Nanobody substitutions against an Actinomycetota thioredoxin

Target, thioredoxin from an Actinomycetota bacterium: MSENISTYTDATFDEQIGSSSVPVVVDFWAEWCGPCKMIAPILEEIADEQAGSLAIAKLNVDDNPDIARRFGVMSIPTMIVFKDGQEAARIVGAKGKSQLLEDFKPFL

Starting nanobody, numbered sequentially rather than by an antibody scheme: EVQLVESGGGTVQPGGSLRLSCEVSGTIFSISTYGWDRQAPGKQRELVATITSRGRTHYADSVKGRFAISRDKDKNTVYLEMNNLKPEDTAVYYCDVLYPDYDLGLGIFSWGQGTQVTVSS

Backbone model:
Amino acid sequence: MSENISTYTDATFDEQIGSSSVPVVVDFWAEWCGPCKMIAPILEEIADEQAGSLAIAKLNVDDNPDIARRFGVMSIPTMIVFKDGQEAARIVGAKGKSQLLEDFKPFL
Amino acid sequence: EVQLVESGGGTVQPGGSLRLSCEVSGTIFSISTYGWDRQAPGKQRELVATITSRGRTHYADSVKGRFAISRDKDKNTVYLEMNNLKPEDTAVYYCDVLYPDYDLGLGIFSWGQGTQVTVSS
Repeated sequence: MSENISTYTDATFDEQIGSSSVPVVVDFWAEWCGPCKMIAPILEEIADEQAGSLAIAKLNVDDNPDIARRFGVMSIPTMIVFKDGQEAARIVGAKGKSQLLEDFKPFL
Repeated sequence: EVQLVESGGGTVQPGGSLRLSCEVSGTIFSISTYGWDRQAPGKQRELVATITSRGRTHYADSVKGRFAISRDKDKNTVYLEMNNLKPEDTAVYYCDVLYPDYDLGLGIFSWGQGTQVTVSS
């Protein structure tokens, strides 16, 4: 996992999301989810390229069941963009790098 | 298509016990994550308990020490043992699952129709 990707948990989510000075993309994933793992290296590339403008975090929904339910996550992978601690967008399903960058552009 | 069928609800007095069952079909039982949520009238649905594919459990603070989630892969059934029931436990209880859907290429959350639990004196 890239140094520029944070791990969020149910216990730390509110503190971590509230302490970010840039928009945060939270990737909801699970170990058994093939499409979740397919986008992981893409998210690492984006996190490295956009460091300082966009933060990327991952939350494992098997180990952390509360936050996914709080935000009504109905499928994985789902990426929720948080701006100023508030949900600003969500992206459902695995996508290629250029598609994800298009989805993230309004927040860069 | 994944189906979840809850049973075992009913009316009990405070301090009583109930066991909820959730029969699961339409997915590979052993690789999915299961849970129980509940919703009381006029309140938001809340997580009660979960059990992961590897057997790790999680409980809401309000039910810790009183409720136990388990599963039996031979019966494709998820259970919620509820003990020392209180009036505030009155709600519709929903079984849920997070499972892989290979046609959609997603992990999907799904839930059943629910079973009523009423705790009244």

All structures and effects on binding described here are inferred by computation, and none has been measured.

1. What does T50K do in the nanobody's CDR2? Result: The calculation strongly disfavors it. In the parent sequence, Thr50 packs against Pro65 in a target helix, whereas the lysine mutant cannot be placed reliably on the target. A long, positive side chain may fit poorly in this spot, which also lies near the target's positive Arg69.

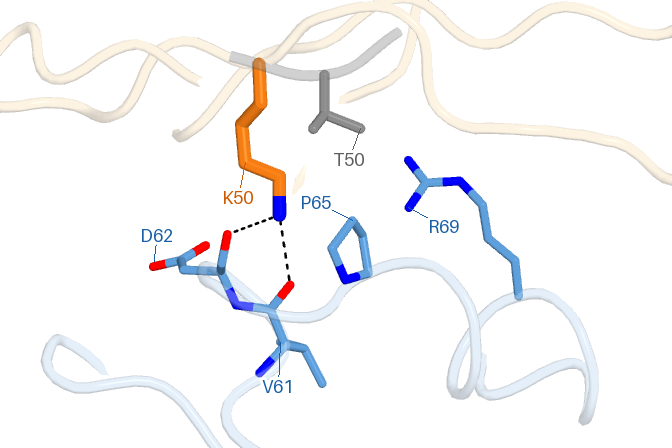
T50K beside target Pro65 and Arg69, with the old side chain in gray, the new one in orange and target residues in blue. In every panel, a dashed line is a polar contact in that particular model; some don't hold up in repeat predictions, and the text doesn't count them.

2. How does T52F, also in CDR2, fare? Result: This mutant is strongly disfavored. The binder's Thr52 rests against Asp62 in a target loop, and with phenylalanine no dependable complex emerges. A bulky, nonpolar ring is probably a poor replacement for a small polar group beside a carboxylate.

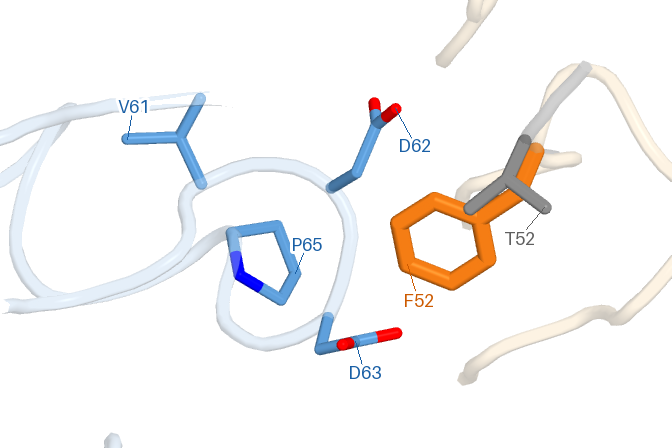
T52F with target Val61, Asp62, Asp63 and Pro65.

3. What happens when G107L adds a side chain in CDR3? Result: The calculation weighs heavily against it. The binder's Gly107 forms a backbone-to-backbone hydrogen bond with target Ile76, but the leucine mutant has no well-defined binding mode. Glycine allows close approach and unusual backbone angles, and either could be necessary for this pairing.

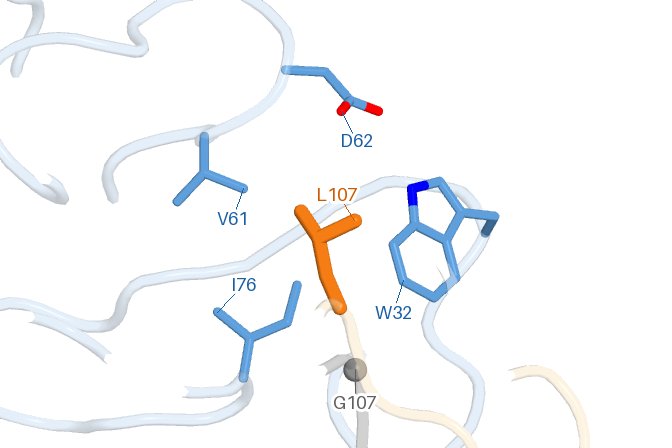
G107L with target Trp32, Val61, Asp62 and Ile76.

4. What is the effect of F109Y in CDR3? Result: It is strongly favored, and the mutant becomes the parent sequence. Like phenylalanine, tyrosine packs against target Val73 and Met74 and pairs its backbone with that of Met74. The differences appear elsewhere: the binder's Ser32 now packs against target Trp32 and hydrogen-bonds to both Trp32 and Asp62, while the binder's Leu98 loses contact with target Ile76. The added hydroxyl has no evident partner, so the gain may come from a subtle reseating of the nanobody.

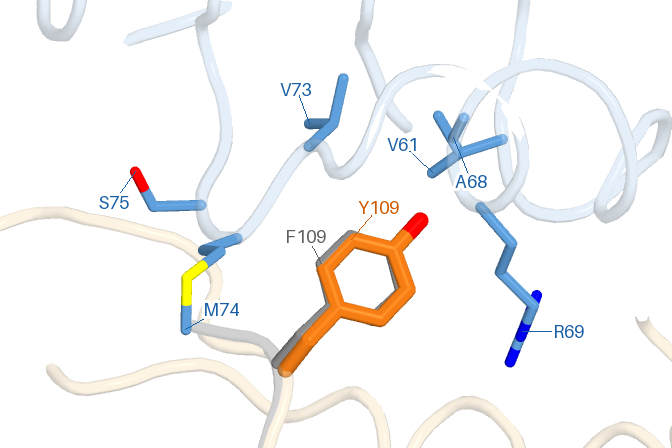
F109Y with target Ala68, Arg69, Val73 and Met74.

5. How does the design respond to Y99M in CDR3? Result: The substitution is disfavored by the calculation. Both tyrosine and methionine only graze target Trp32. However, the binder's Ser32 loses its packing and hydrogen bonds, while its His58 gains a hydrogen bond to target Asp66 and its Leu98 returns to target Ile76. The tyrosine may help shape CDR3, so that a flexible replacement shifts contacts at a distance.

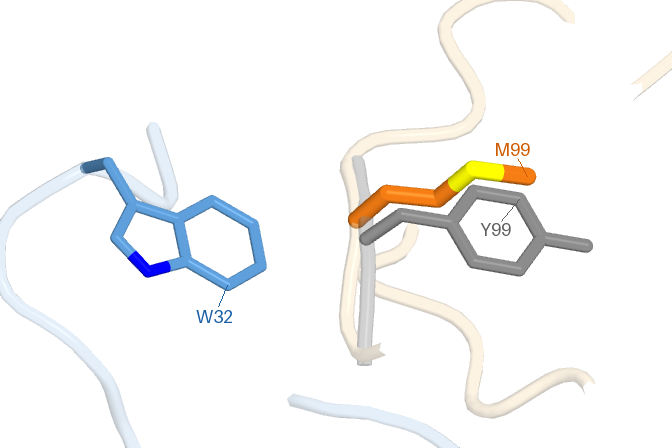
Y99M with target Trp32.

6. What does methionine do at position 109, in Y109M? Result: The calculation strongly disfavors this mutant. Methionine keeps the packing and backbone hydrogen bond with target Met74, but it leans on target Arg69 and no longer on Val73. A flexible chain seems unable to fill the site as a flat aromatic ring does, even with the backbone pairing intact.

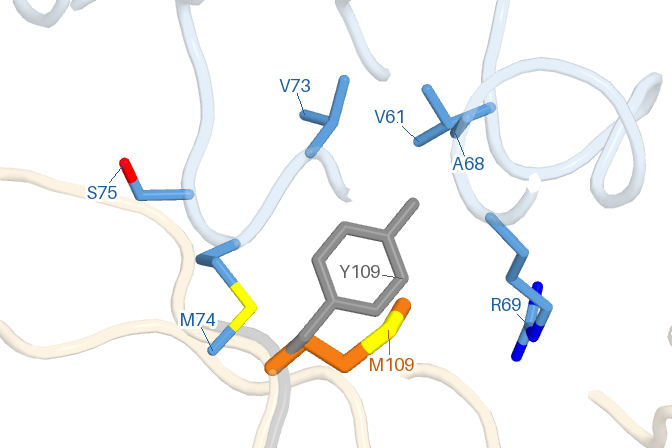
Y109M with target Arg69, Val73 and Met74.

7. What follows from shortening the neighboring CDR3 residue with I108V? Result: The calculation is essentially indifferent, and the parent sequence keeps Ile108. Either side chain makes only glancing contact with target Met74 and Ser75. The methyl group removed here apparently contributes little to the interface.

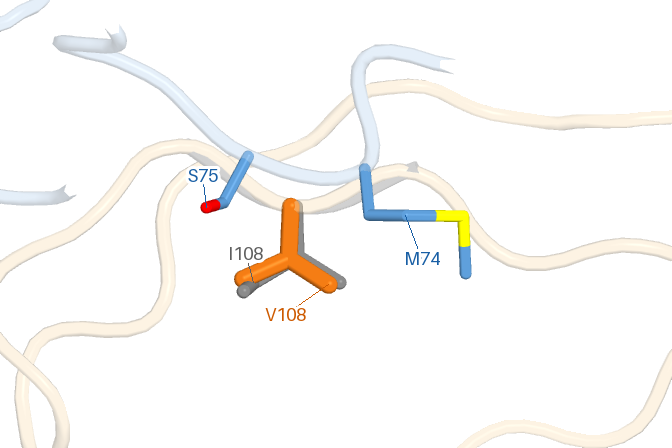
I108V with target Met74 and Ser75.

8. How is L106F, in the same loop, judged? Result: It is disfavored by a wide margin. Leucine and phenylalanine both pack against target Ser75, so the contacts do not explain the drop. The wider, more rigid ring may simply match this loop surface less well.

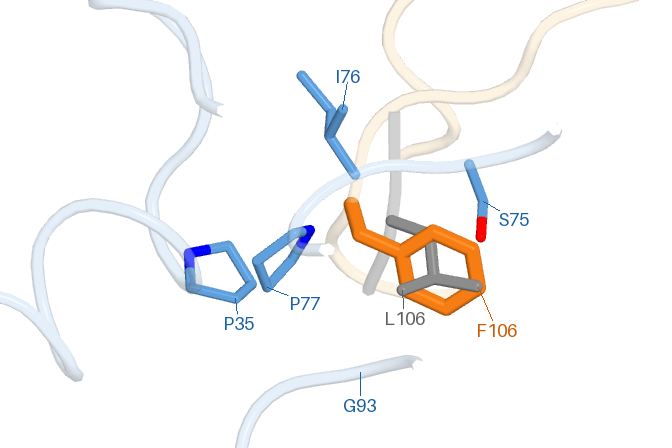
L106F with target Pro35, Ser75, Ile76 and Pro77.

9. What comes of placing an acid in CDR3 with L98D? Result: The mutant is strongly disfavored. The binder's Leu98 lies against target Trp32, and with aspartate the position of the nanobody becomes uncertain. The likely cost is trading a hydrophobic contact for a partly buried charge, close to the target's own acidic Asp62.

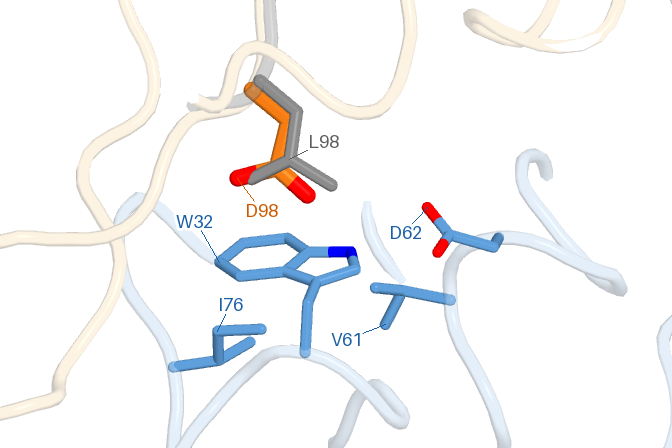
L98D laid onto the parent's pose, with target Trp32, Val61, Asp62 and Ile76.

10. How does a hydrophobic residue at position 50, in T50I, compare? Result: The calculation comes down firmly against it. Threonine's contact with target Pro65 gives way to a complex that cannot be modelled with confidence. Isoleucine is branched like threonine but larger and without a hydroxyl. Because it is uncharged and fares as poorly as lysine, limited room is a plausible shared cause.

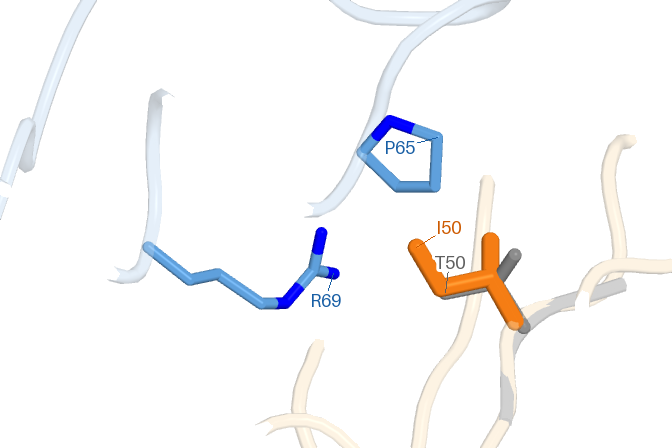
T50I laid onto the parent's pose, with target Pro65 and Arg69.

11. What about an imidazole ring at position 98, in L98H? Result: This substitution is strongly disfavored. Histidine could in principle stack on target Trp32, where leucine packs, yet no convincing arrangement is found. Taken with the aspartate mutant, this suggests that the site is unsuited to polar side chains.

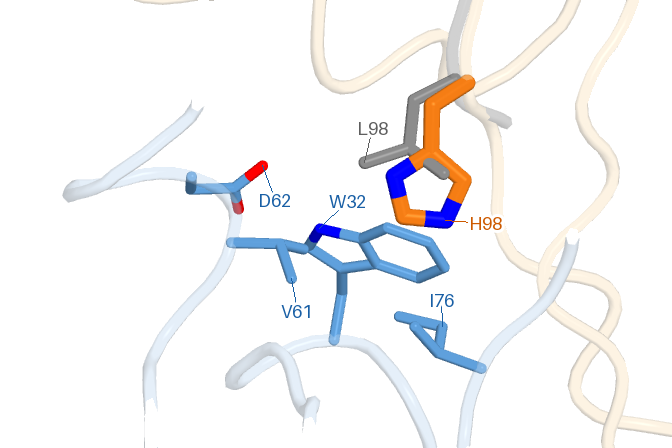
L98H laid onto the parent's pose, with target Trp32, Val61, Asp62 and Ile76.

12. What does Y109T change? Result: The calculation strongly disfavors it. The binder's Tyr109 covers target Val73 and Met74, whereas the threonine mutant has no reliable docking position. Threonine retains a hydroxyl but is probably too short to replace the ring's packing.

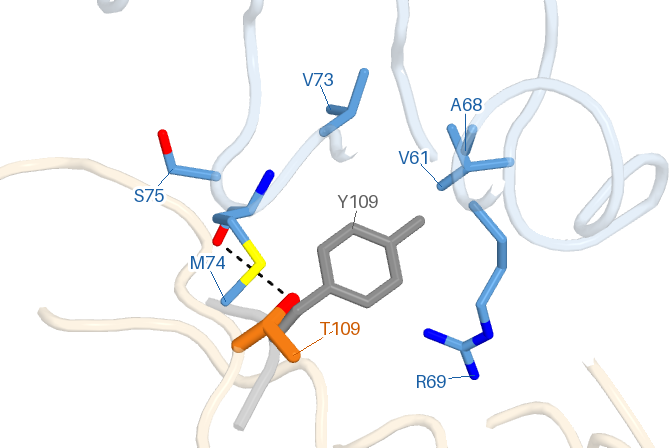
Y109T with target Arg69, Val73 and Met74.

13. How does a smaller aliphatic residue, in L98V, perform? Result: It is neither favored nor disfavored, so Leu98 stays. Valine preserves the packing on target Trp32. Elsewhere, the binder's Tyr109 picks up target Arg69, and its Ser32 loses the hydrogen bond to target Asp62. Compared with aspartate and histidine, valine suggests that nonpolar character matters more here than exact length.

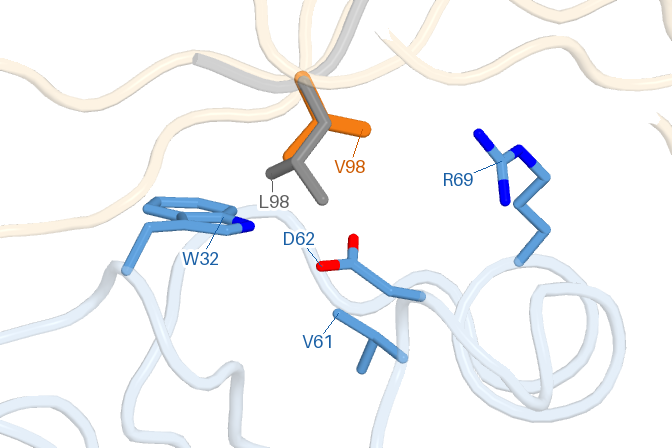
L98V with target Trp32, Val61, Asp62 and Arg69.

14. What is the outcome of Y109S? Result: The mutant is heavily disfavored by the calculation. Serine removes the ring that lay against target Val73 and Met74, and no trustworthy complex is obtained. Although serine could still form the backbone hydrogen bond, that pairing probably needs support from side-chain packing.

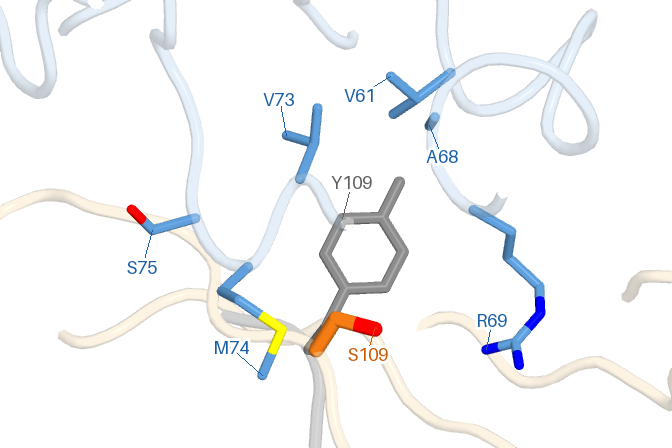
Y109S with target Arg69, Val73 and Met74.

15. What does T33F do in CDR1? Result: It is strongly disfavored. The binder's Thr33 hydrogen-bonds to target Asp62, while the phenylalanine mutant settles into no clear binding mode. The ring has no hydroxyl to offer and adds considerable bulk. As with T52F, the surroundings of Asp62 appear ill suited to a large nonpolar group.

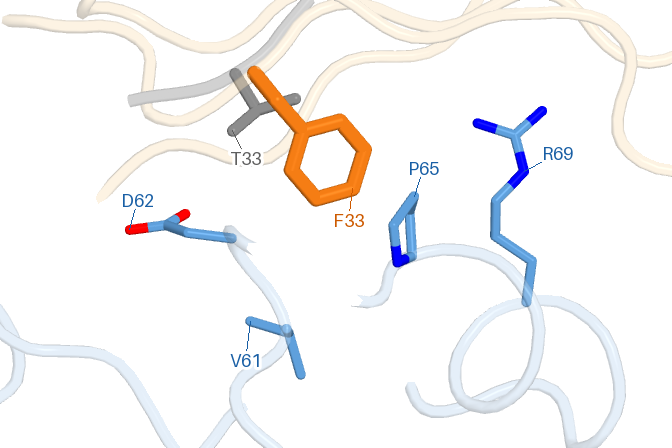
T33F with target Val61, Asp62, Pro65 and Arg69.

16. How does arginine behave at position 50, in T50R? Result: The calculation disfavors it, though less severely than lysine or isoleucine. Arginine still packs on target Pro65 but brings its positive charge close to target Arg69. The binder's Leu47 loses contact with Arg69 and its Ser32 loses the hydrogen bond to target Asp62, while its His58 gains one to target Asp66. Repulsion may contribute, but the feature common to all three replacements is greater size than threonine. Why arginine does least harm is unclear.

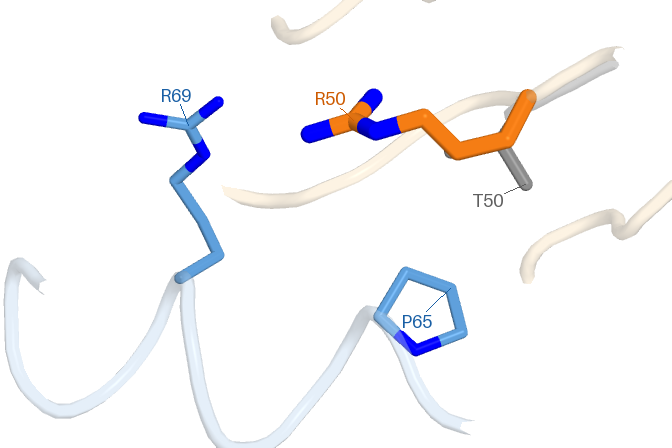
T50R with target Pro65 and Arg69.

17. What is the effect of S32K in CDR1? Result: The calculation favors this mutant, which becomes the parent sequence. The binder's Lys32 keeps the packing against target Trp32 but gives up serine's hydrogen bonds to Trp32 and Asp62, so the contacts alone do not account for the gain. Lysine's long carbon chain may cover the indole better, and its charge may suit the acidic surface nearby, although no salt bridge from it is modelled.

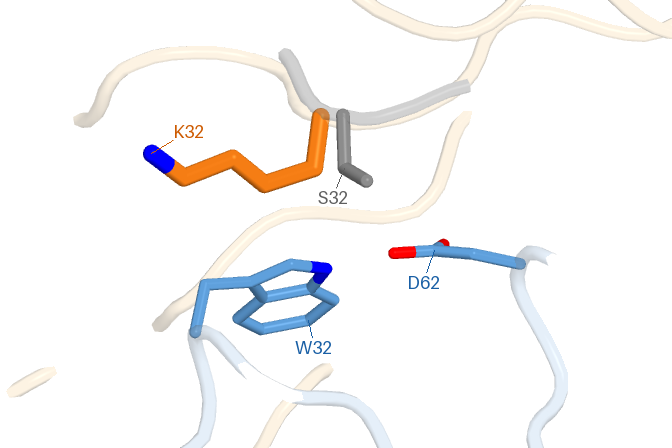
S32K with target Trp32 and Asp62.

18. How does Y109T fare with Lys32 in place? Result: It is again strongly disfavored. In this parent sequence, Tyr109 packs against target Arg69 as well as Val73 and Met74, and keeps its backbone bond to Met74. With threonine, the complex is once more poorly defined, so the lysine does not appear to compensate for losing the ring.

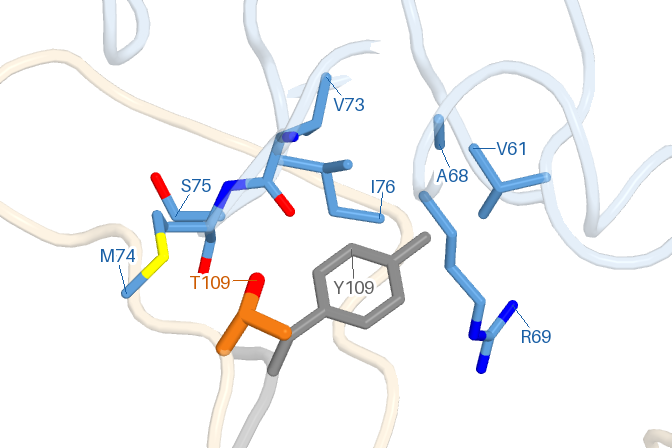
Y109T laid onto the parent's pose, with target Arg69, Val73, Met74 and Ile76.

The best design overall carries S32K/F109Y, is strongly favored over the starting nanobody and has a confidently predicted interface. Its sequence is: EVQLVESGGGTVQPGGSLRLSCEVSGTIFSIKTYGWDRQAPGKQRELVATITSRGRTHYADSVKGRFAISRDKDKNTVYLEMNNLKPEDTAVYYCDVLYPDYDLGLGIYSWGQGTQVTVSS

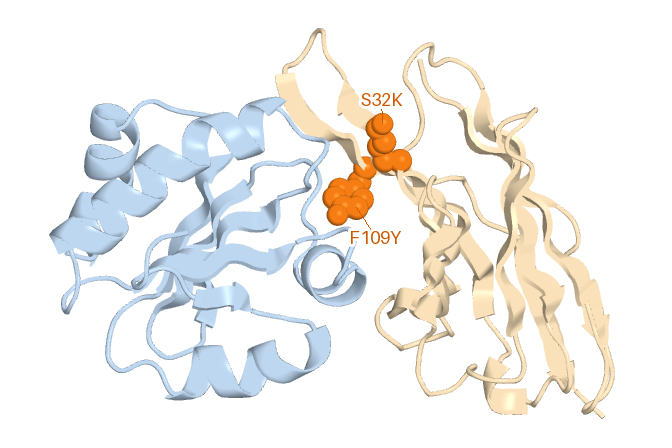
The whole final complex, with the target in pale blue, the binder in pale orange and the side chains that differ from the start as orange spheres.

What does this target want from a binder? The predictions favor a CDR3 whose backbone pairs with target Met74 and Ile76, through an aromatic residue at binder position 109 and glycine at 107. Tyrosine is the best residue tried at 109, where it packs on target Arg69, Val73 and Met74. Against target Trp32, they favor leucine or valine at binder position 98 and lysine over serine at 32, with the binder's Pro100 alongside. Leucine is preferred at 106 and tyrosine at 99, while 108 accepts isoleucine or valine.

Around target Asp62 and Pro65, the predictions favor keeping the small threonines at binder positions 33, 50 and 52. In the final model, the binder's Asp37 and Asp96 also form salt bridges with target Arg69, its Arg56 forms one with target Asp63, and its Leu47 and His58 rest on the Pro65 helix, although none of these positions was varied. The changes the predictions argue against are bulk at 33, 50, 52, 106 or 107, a polar residue at 98, and loss of the aromatic ring at 99 or 109.